The target is a putative pre-16S rRNA nuclease from bacteria.

Target sequence: MKYLGIDYGTKRIGLAIGDDMTKLALPLTTLTSQSEKDALAAITRIIMEEHIGKAVVGKPTTKEGKFRSITKHAETFCKKLYLHAGIQVVFFDERLTSKAADALIRERSQQGAGRDELAAMVILQNYLDWQLNTGV

Starting binder sequence: PVPPSEDEREIIAELDSLPARDAIVKNALKALLAIARRMRSGEGTPADERQLRRIRRLVARNDPRFGRKFDPIFARLLRARARQ

This is the structural model for those sequences.
Amino acid sequence: MKYLGIDYGTKRIGLAIGDDMTKLALPLTTLTSQSEKDALAAITRIIMEEHIGKAVVGKPTTKEGKFRSITKHAETFCKKLYLHAGIQVVFFDERLTSKAADALIRERSQQGAGRDELAAMVILQNYLDWQLNTGV
Amino acid sequence: PVPPSEDEREIIAELDSLPARDAIVKNALKALLAIARRMRSGEGTPADERQLRRIRRLVARNDPRFGRKFDPIFARLLRARARQ
């Protein structure tokens, strides 16, 4: 099965791709300055072209508990993506994984290397590692 | 298990030397290693060609030295995929 990792944001959406054969996530692309409708269409096209069987959307986190608004947008996005693409969409809470990935995201973001794609790659990699460790 | 090929040994050696901050290159080379192993065992797929091209671009974009270093391996694997 192939997987799409999604770092959801209102201005930019980071995308990563991975599969069961390698259990490895790679950065794919960033969608910028799009309406939600255009973003859903673009992601649905990628799902079809890459033969994605499952999407993994990271649960956004912010300082001081400001994540409620963006989290609600991300949840709504997941529901709409399921309706548009017809594949399972997982809303993945990274607090269920190691904190080492958070340090890695912060380090690469400071170096300016495709921050949104890197975040999506880390989200998907954490999910694949979690899935492997839980054995199902 | 079959011992690693010369190409696989080169990938492993570079993975062992890469720091944690190079996460994209590390994942790209791990994926390259996994594909190389599958192809050597005769289990390559048509999807491996697209993935090899993606990995080649990612490595070159993120570190041009590794792009040049690993380019012969990518070329060998792409030729081998075309024959399968």

All structures and binding effects described here are computed predictions, and none should be taken as an experimental result.

Round 1. Does the p.Ala23Leu/p.Ala47Asn variant show enhanced affinity over the parent, the best design so far?

Prediction: Yes, enhanced. In binder helix 2, Ala23 rests against the target's Leu104, whereas Leu23 reaches its Leu118 and Met121. In binder helix 3, Asn47 grazes target Lys2, and Gln51 gains a hydrogen bond to target Asp19. Leucine plausibly fills the hydrophobic patch better, though neither change is tested alone. Both carry forward.

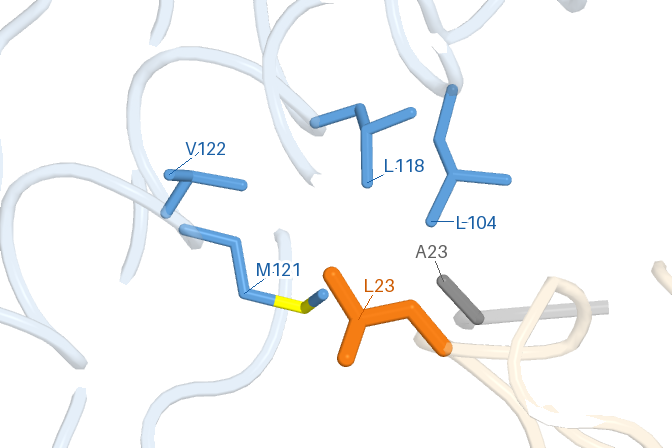
The p.Ala23Leu site with target Leu104, Leu118, Met121 and Val122, with the old side chain gray, the new one orange and target residues blue. Here and below, any dashes link polar atoms that lie close in one sampled model; the description keeps to bonds found in a majority of the models.

Round 2. How does p.Ala31Thr/p.Gln51Ala/p.Leu58Ile/p.Arg61Lys alter the interaction with the target?

Prediction: The interaction is diminished. The binder's Ala31 sits against target Leu24, but Thr31 only skims that region, and binder Ala34 leaves target Thr22. Ala51 cannot hydrogen-bond to target Asp19, and the shorter Lys61 loses arginine's salt bridge to target Glu117. Ile58 keeps leucine's contacts with target Leu26 and Pro27. Any of the losses could contribute, and the parent stays.

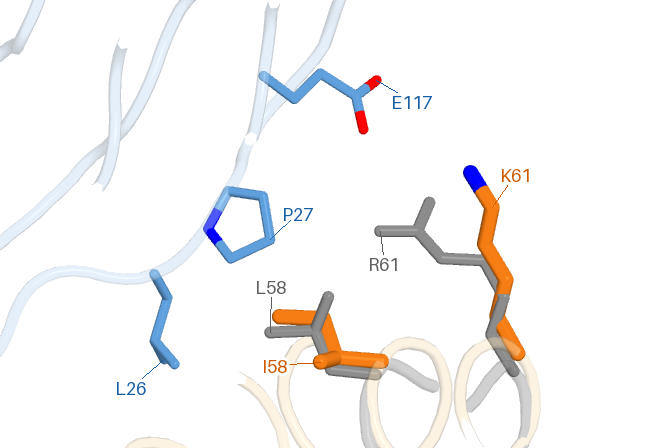
The p.Leu58Ile/p.Arg61Lys changes with target Leu26, Pro27 and Glu117.

Round 3. Could you check whether p.Ala28Ile/p.Arg61Val gives the target a stronger partner than the parent?

Prediction: No, a much weaker one. The binder's Ala28 brushes target Leu26, while the bulkier Ile28 finds no lasting contact. Val61 meets target Ala113 but has no charge to pair with Glu117. Binder Asn27 gains contact with target Met121, and binder Arg50 loses its salt bridge to target Glu50. Lost charge pairing is a possible cause, as is a poor fit at position 28. Both changes are dropped.

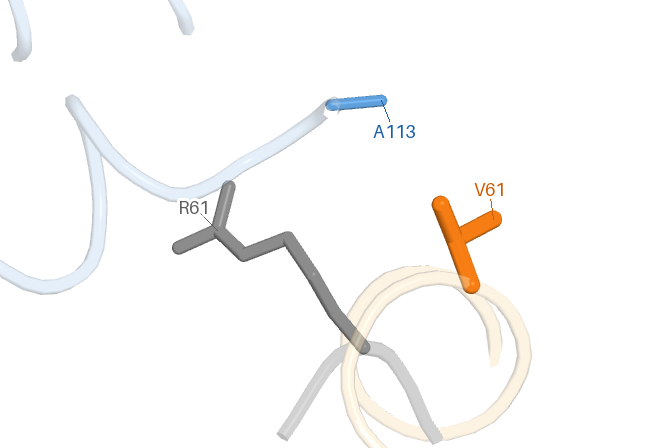
The p.Arg61Val change with target Ala113, the old binder laid onto the new pose.

Round 4. Does the p.Arg21Gln/p.Asp22Glu/p.Ala31Gln/p.Ala34Asp variant bind more tightly than the parent?

Prediction: No, less tightly. The binder's loop positions 21 and 22 lose their faint contacts with target Arg108. Gln31 lies against target Thr22 and Leu26 and hydrogen-bonds to the Leu24 backbone, while Asp34 stays against Thr22. Binder Asn27 picks up target Leu24, but Gln51 releases target Asp19. Placing polar groups against this largely nonpolar surface may cost more than the new contacts return. The parent stays.

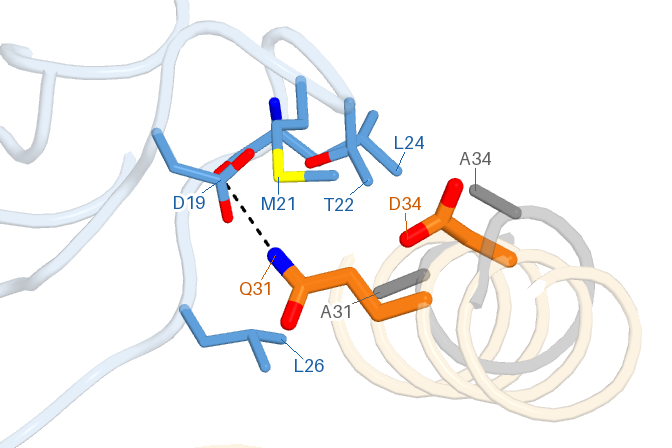
The p.Ala31Gln/p.Ala34Asp changes with target Asp19, Met21, Thr22, Leu24 and Leu26.

Round 5. What does p.Asn27Tyr/p.Lys30Arg do to the interaction?

Prediction: It is greatly diminished, and the variant cannot be placed reliably on the target. In the parent, Asn27 hydrogen-bonds to the target's Ala25 backbone and to Gln125, and Lys30 lies along target Leu24. A tyrosine ring is unlikely to reproduce the bonds of a compact amide, but Arg30 may share the blame. Neither is kept.

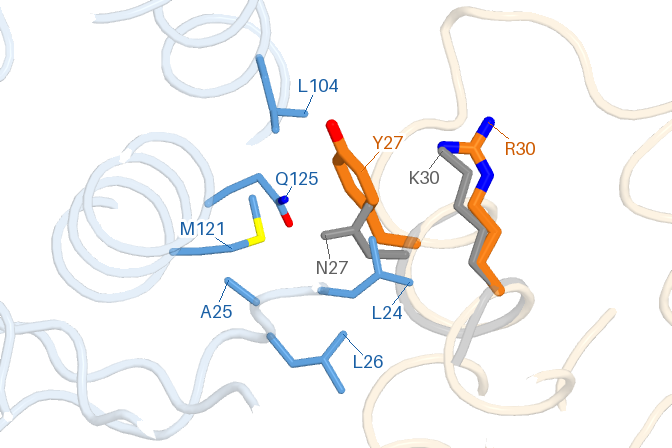
The p.Asn27Tyr/p.Lys30Arg changes with target residues including Leu24, Ala25, Met121 and Gln125.

Round 6. Would p.Asp16Arg/p.Ser17Ala/p.Gln51Thr/p.Lys69Arg give the target a stronger partner?

Prediction: Yes, a stronger partner. Binder positions 16 and 17 in helix 1, and 69 in helix 4, stay clear of the target. Thr51 gives up the hydrogen bond to target Asp19 and only brushes Asp19 and Leu26, so that bond appears dispensable. Binder Ala31 now reaches target Thr22, and binder Arg54 reaches target Leu26. Closer seating may explain the gain, though no single change can be credited. This variant becomes the parent.

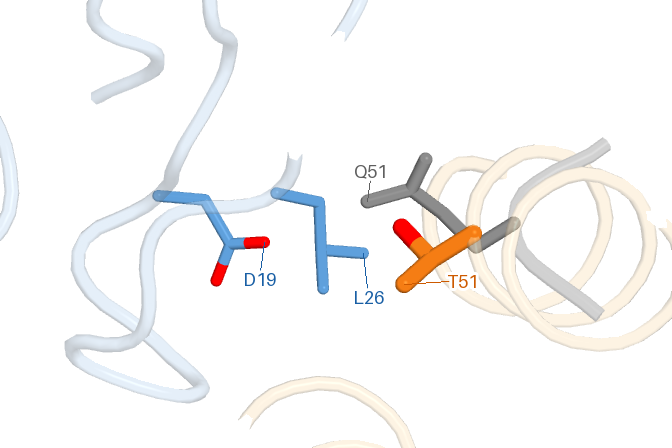
The p.Gln51Thr change with target Asp19 and Leu26.

Round 7. Does the p.Arg21Asp variant show enhanced affinity over the parent?

Prediction: No, comparable. The binder's Arg21 only grazes target Glu107, and Asp21 instead makes a backbone hydrogen bond to target Arg108. Since reversing the charge matters so little, this loop side chain probably contributes little. Arg21 stays.

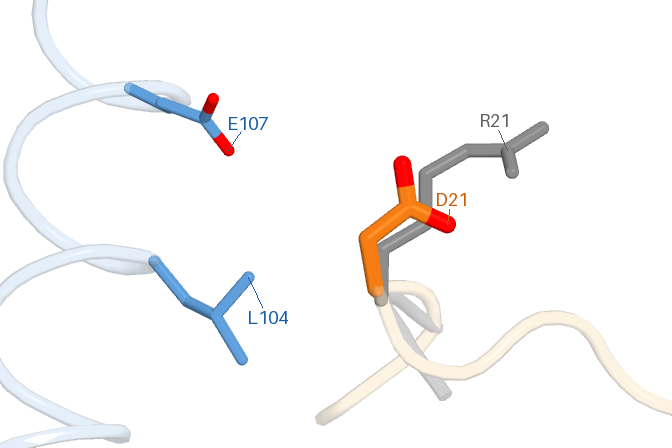
The p.Arg21Asp change with target Leu104 and Glu107.

Round 8. How does p.Phe70Met alter the interaction between binder and target?

Prediction: It leaves the interaction essentially unaltered. Position 70 lies in binder helix 4, where neither the aromatic ring nor the flexible methionine engages the target. One hydrophobic residue seems to serve about as well as the other, and Phe70 stays.

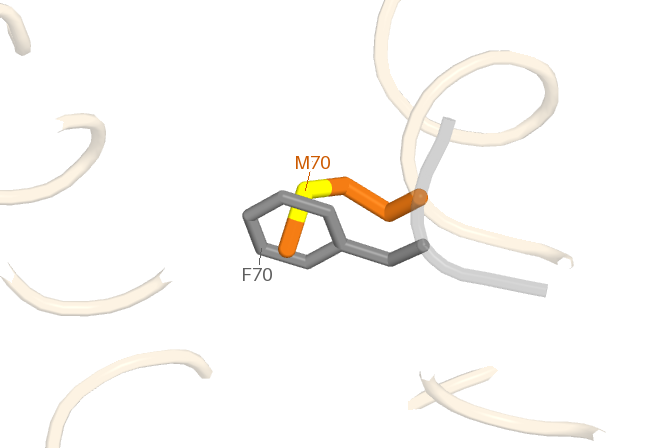
The p.Phe70Met change, with no target residue near enough to draw.

Round 9. Could you check whether p.Arg38Met makes a stronger partner than the parent?

Prediction: No, a weaker one. Arg38, in binder helix 2, lies against target Met21 and hydrogen-bonds to its backbone. Methionine keeps the nonpolar contact but has no side-chain donor. Binder Asn47 also loses the hydrogen bond and packing it has with target Lys2 in the parent, although binder Arg50 gains a bond to the target's Glu49 backbone. Arginine's polar tip seems to help anchor this edge, and it stays.

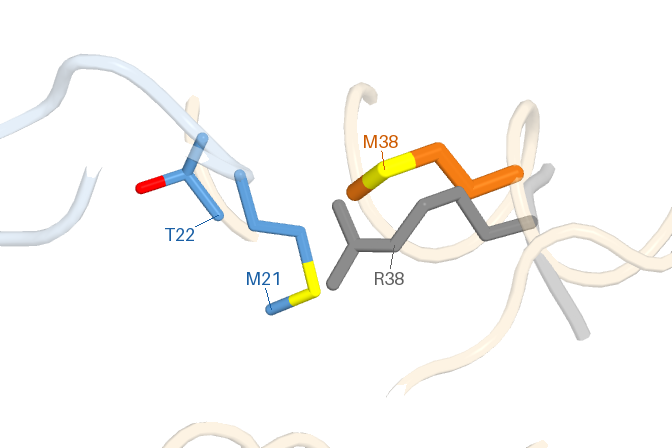
The p.Arg38Met change with target Met21 and Thr22.

Round 10. Does the p.Asn62His variant bind more tightly than the parent?

Prediction: Yes, more tightly. Position 62 follows Arg61 in binder helix 3, but neither asparagine nor histidine holds a contact with the target. The contacts therefore do not explain the gain, which might arise within the binder itself. His62 carries forward.

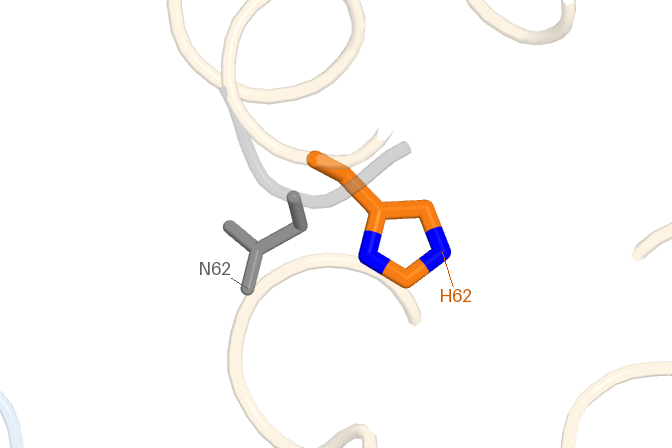
The p.Asn62His change, with no target residue near enough to draw.

Round 11. What does p.Ile24Ser/p.Ile35Met/p.Arg54Glu/p.Leu58Glu do to the interaction?

Prediction: It is greatly diminished, and no dependable bound arrangement emerges. The parent's Ile24 nestles against target Pro27, Leu118 and Met121, its Ile35 against Thr22, and its Leu58 against Leu26 and Pro27. Its Arg54 lies across target Ile17 and Leu26 and pairs with Glu50. Ser24 and Glu58 would strip away hydrophobic packing, and Glu54 would face a like charge. Their separate costs are unknown, and the set is dropped.

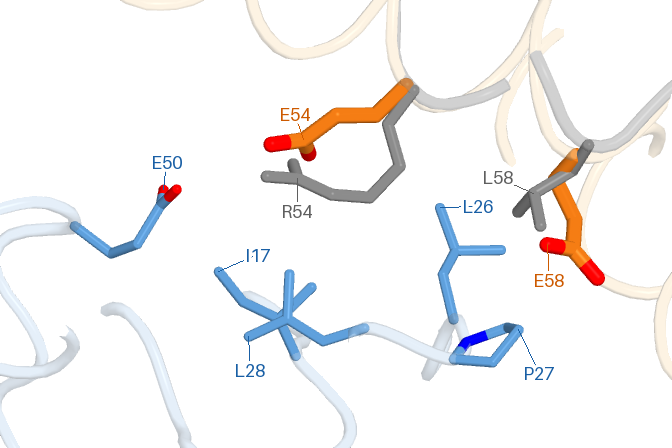
The p.Arg54Glu/p.Leu58Glu changes with target Ile17, Leu26, Pro27, Leu28 and Glu50, the variant laid onto the earlier design's pose.

Round 12. Would p.Lys30Tyr give the target a stronger partner?

Prediction: No, a much weaker one. Tyrosine lies against target Leu24 just as the binder's lysine does, so the contacts leave this drop unexplained. The slender lysine chain may fit where a bulkier group does not. Lys30 stays.

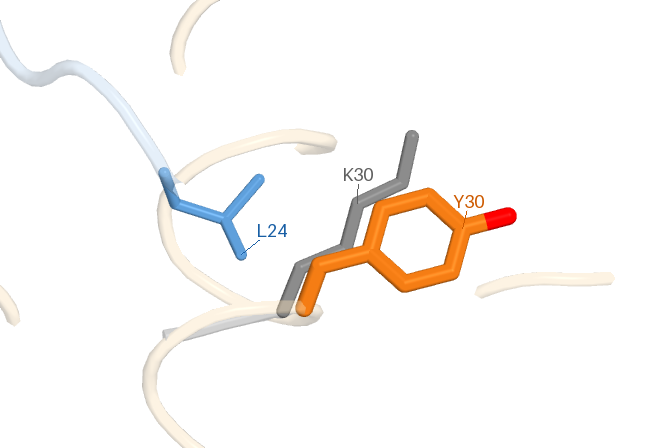
The p.Lys30Tyr change with target Leu24.

Round 13. Does the p.Met39Ile/p.Ala60Glu variant show enhanced affinity over the parent?

Prediction: No, comparable. Binder positions 39 in helix 2 and 60 in helix 3 have no lasting target contact before or after. Binder Ala31 slips off target Thr22 at no evident cost. The parent stays.

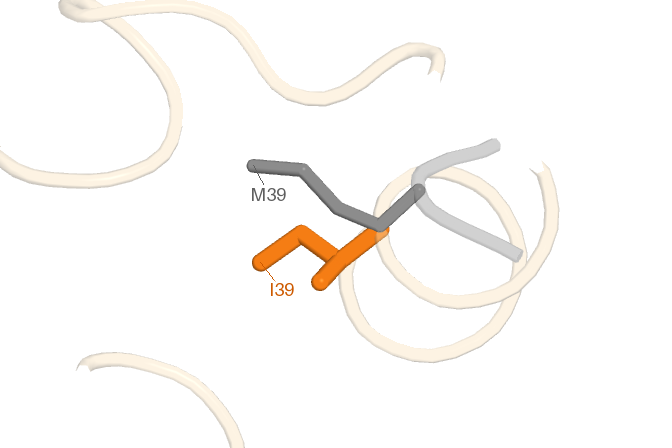
The p.Met39Ile change, with no target residue near enough to draw.

Round 14. How does p.Ile24Leu alter the interaction with the target?

Prediction: The interaction is diminished. Leu24 in the binder keeps target Pro27 and Leu118 but misses Met121. Binder Ala31 leaves target Thr22, while Asn47 gains a hydrogen bond to target Asp19. The two side chains are equal in size and both hydrophobic, so isoleucine's branching probably fits this site better. Ile24 stays.

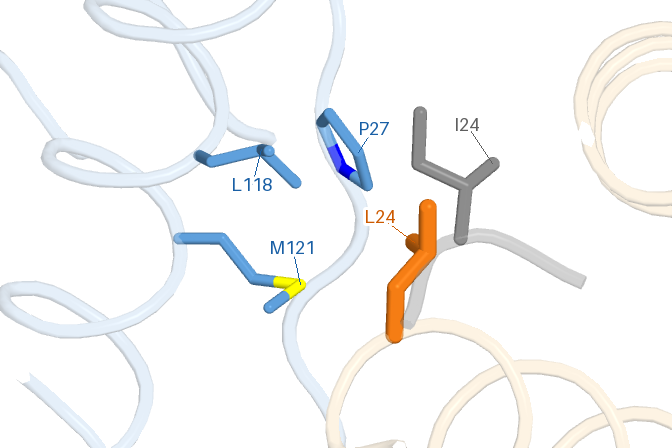
The p.Ile24Leu change with target Pro27, Leu118 and Met121.

Round 15. Could you check whether p.Ala31Gly makes a stronger partner than the parent?

Prediction: No, a weaker one. The methyl group of binder Ala31 fits against target Thr22 and Leu24, which glycine scarcely reaches. Glycine also tends to destabilize helices. Together with the threonine and glutamine variants, which carry other changes too, this suggests a site suited to a small nonpolar side chain. Ala31 stays.

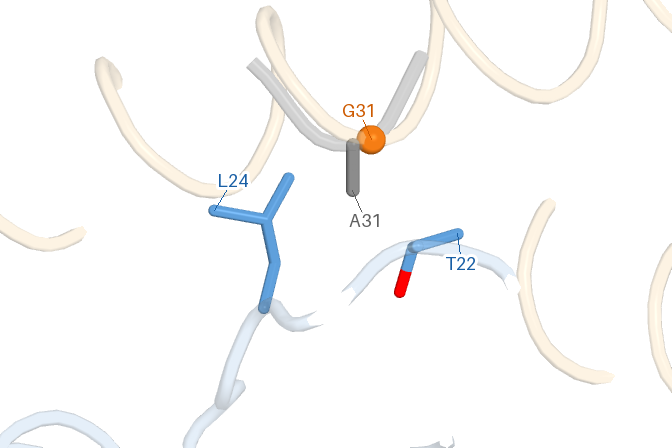
The p.Ala31Gly change with target Thr22 and Leu24.

Round 16. Does the p.Ala28Leu/p.Asn47Arg variant bind more tightly than the parent?

Prediction: No, far less tightly. The binder's pose shifts, and Leu28 meets target Pro27, Leu118 and Met121, the patch that binder Ile24 holds in the parent. Ile24 loses Pro27 and Met121 and moves toward target Glu107 and Val122, while binder Leu23 reaches target Lys99 and Ala31 leaves target Thr22. Arg47 trades asparagine's bond to target Lys2 for a salt bridge with target Glu50. Either change could drive the shift, and the new contacts apparently fail to replace the original fit. Neither is kept.

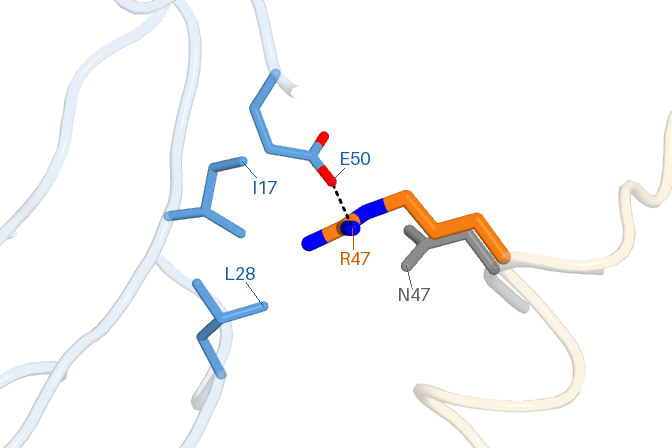
The p.Asn47Arg change with target Ile17, Leu28 and Glu50, the old binder laid onto the new pose.

The best design overall comes from round 10 and carries p.Asp16Arg/p.Ser17Ala/p.Ala23Leu/p.Ala47Asn/p.Gln51Thr/p.Asn62His/p.Lys69Arg. It is predicted to bind far better than the starting design, with a confidently modelled interface.

Final binder sequence: PVPPSEDEREIIAELRALPARDLIVKNALKALLAIARRMRSGEGTPNDERTLRRIRRLVARHDPRFGRRFDPIFARLLRARARQ

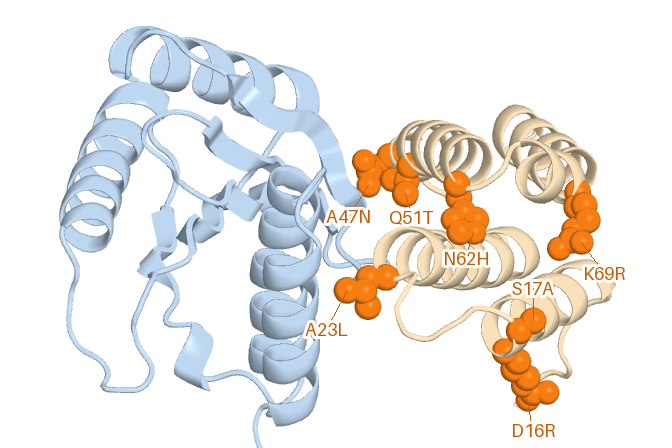
The final complex, with the target pale blue, the binder pale orange and the side chains that differ from the start as orange spheres.

For this target, the predictions favor a closely fitted hydrophobic center built from binder helices 2 and 3. The binder's Leu23 and Ile24 cover target Leu104, Leu118, Met121 and Pro27, with isoleucine preferred to leucine at 24, and its Leu58 covers target Leu26 and Pro27. Along the target loop bearing Thr22 and Leu24, the favored binder residues are a slender Lys30, small Ala31 and Ala34, and a nonpolar Ile35.

Around that center, the predictions favor polar side chains with a partner in reach. Binder Asn27 bonds to the target's Ala25 backbone and Gln125, Arg38 to its Met21 backbone, and Asn47 to its Lys2. Binder Arg54 and Arg61 pair with target Glu50 and Glu117. Binder Arg50, by contrast, ends up near the like-charged target Lys2.

The predictions argue against tyrosine at binder position 30, glycine at 31 and methionine at 38. Less certainly, because these changes come in groups, they also disfavor bulk at 27 or 28, polar replacements at 24, 31, 34 or 58, an acid at 54, and the loss of arginine at 61. Added contacts are not enough in themselves, as the favored designs are those that keep the original packing in place.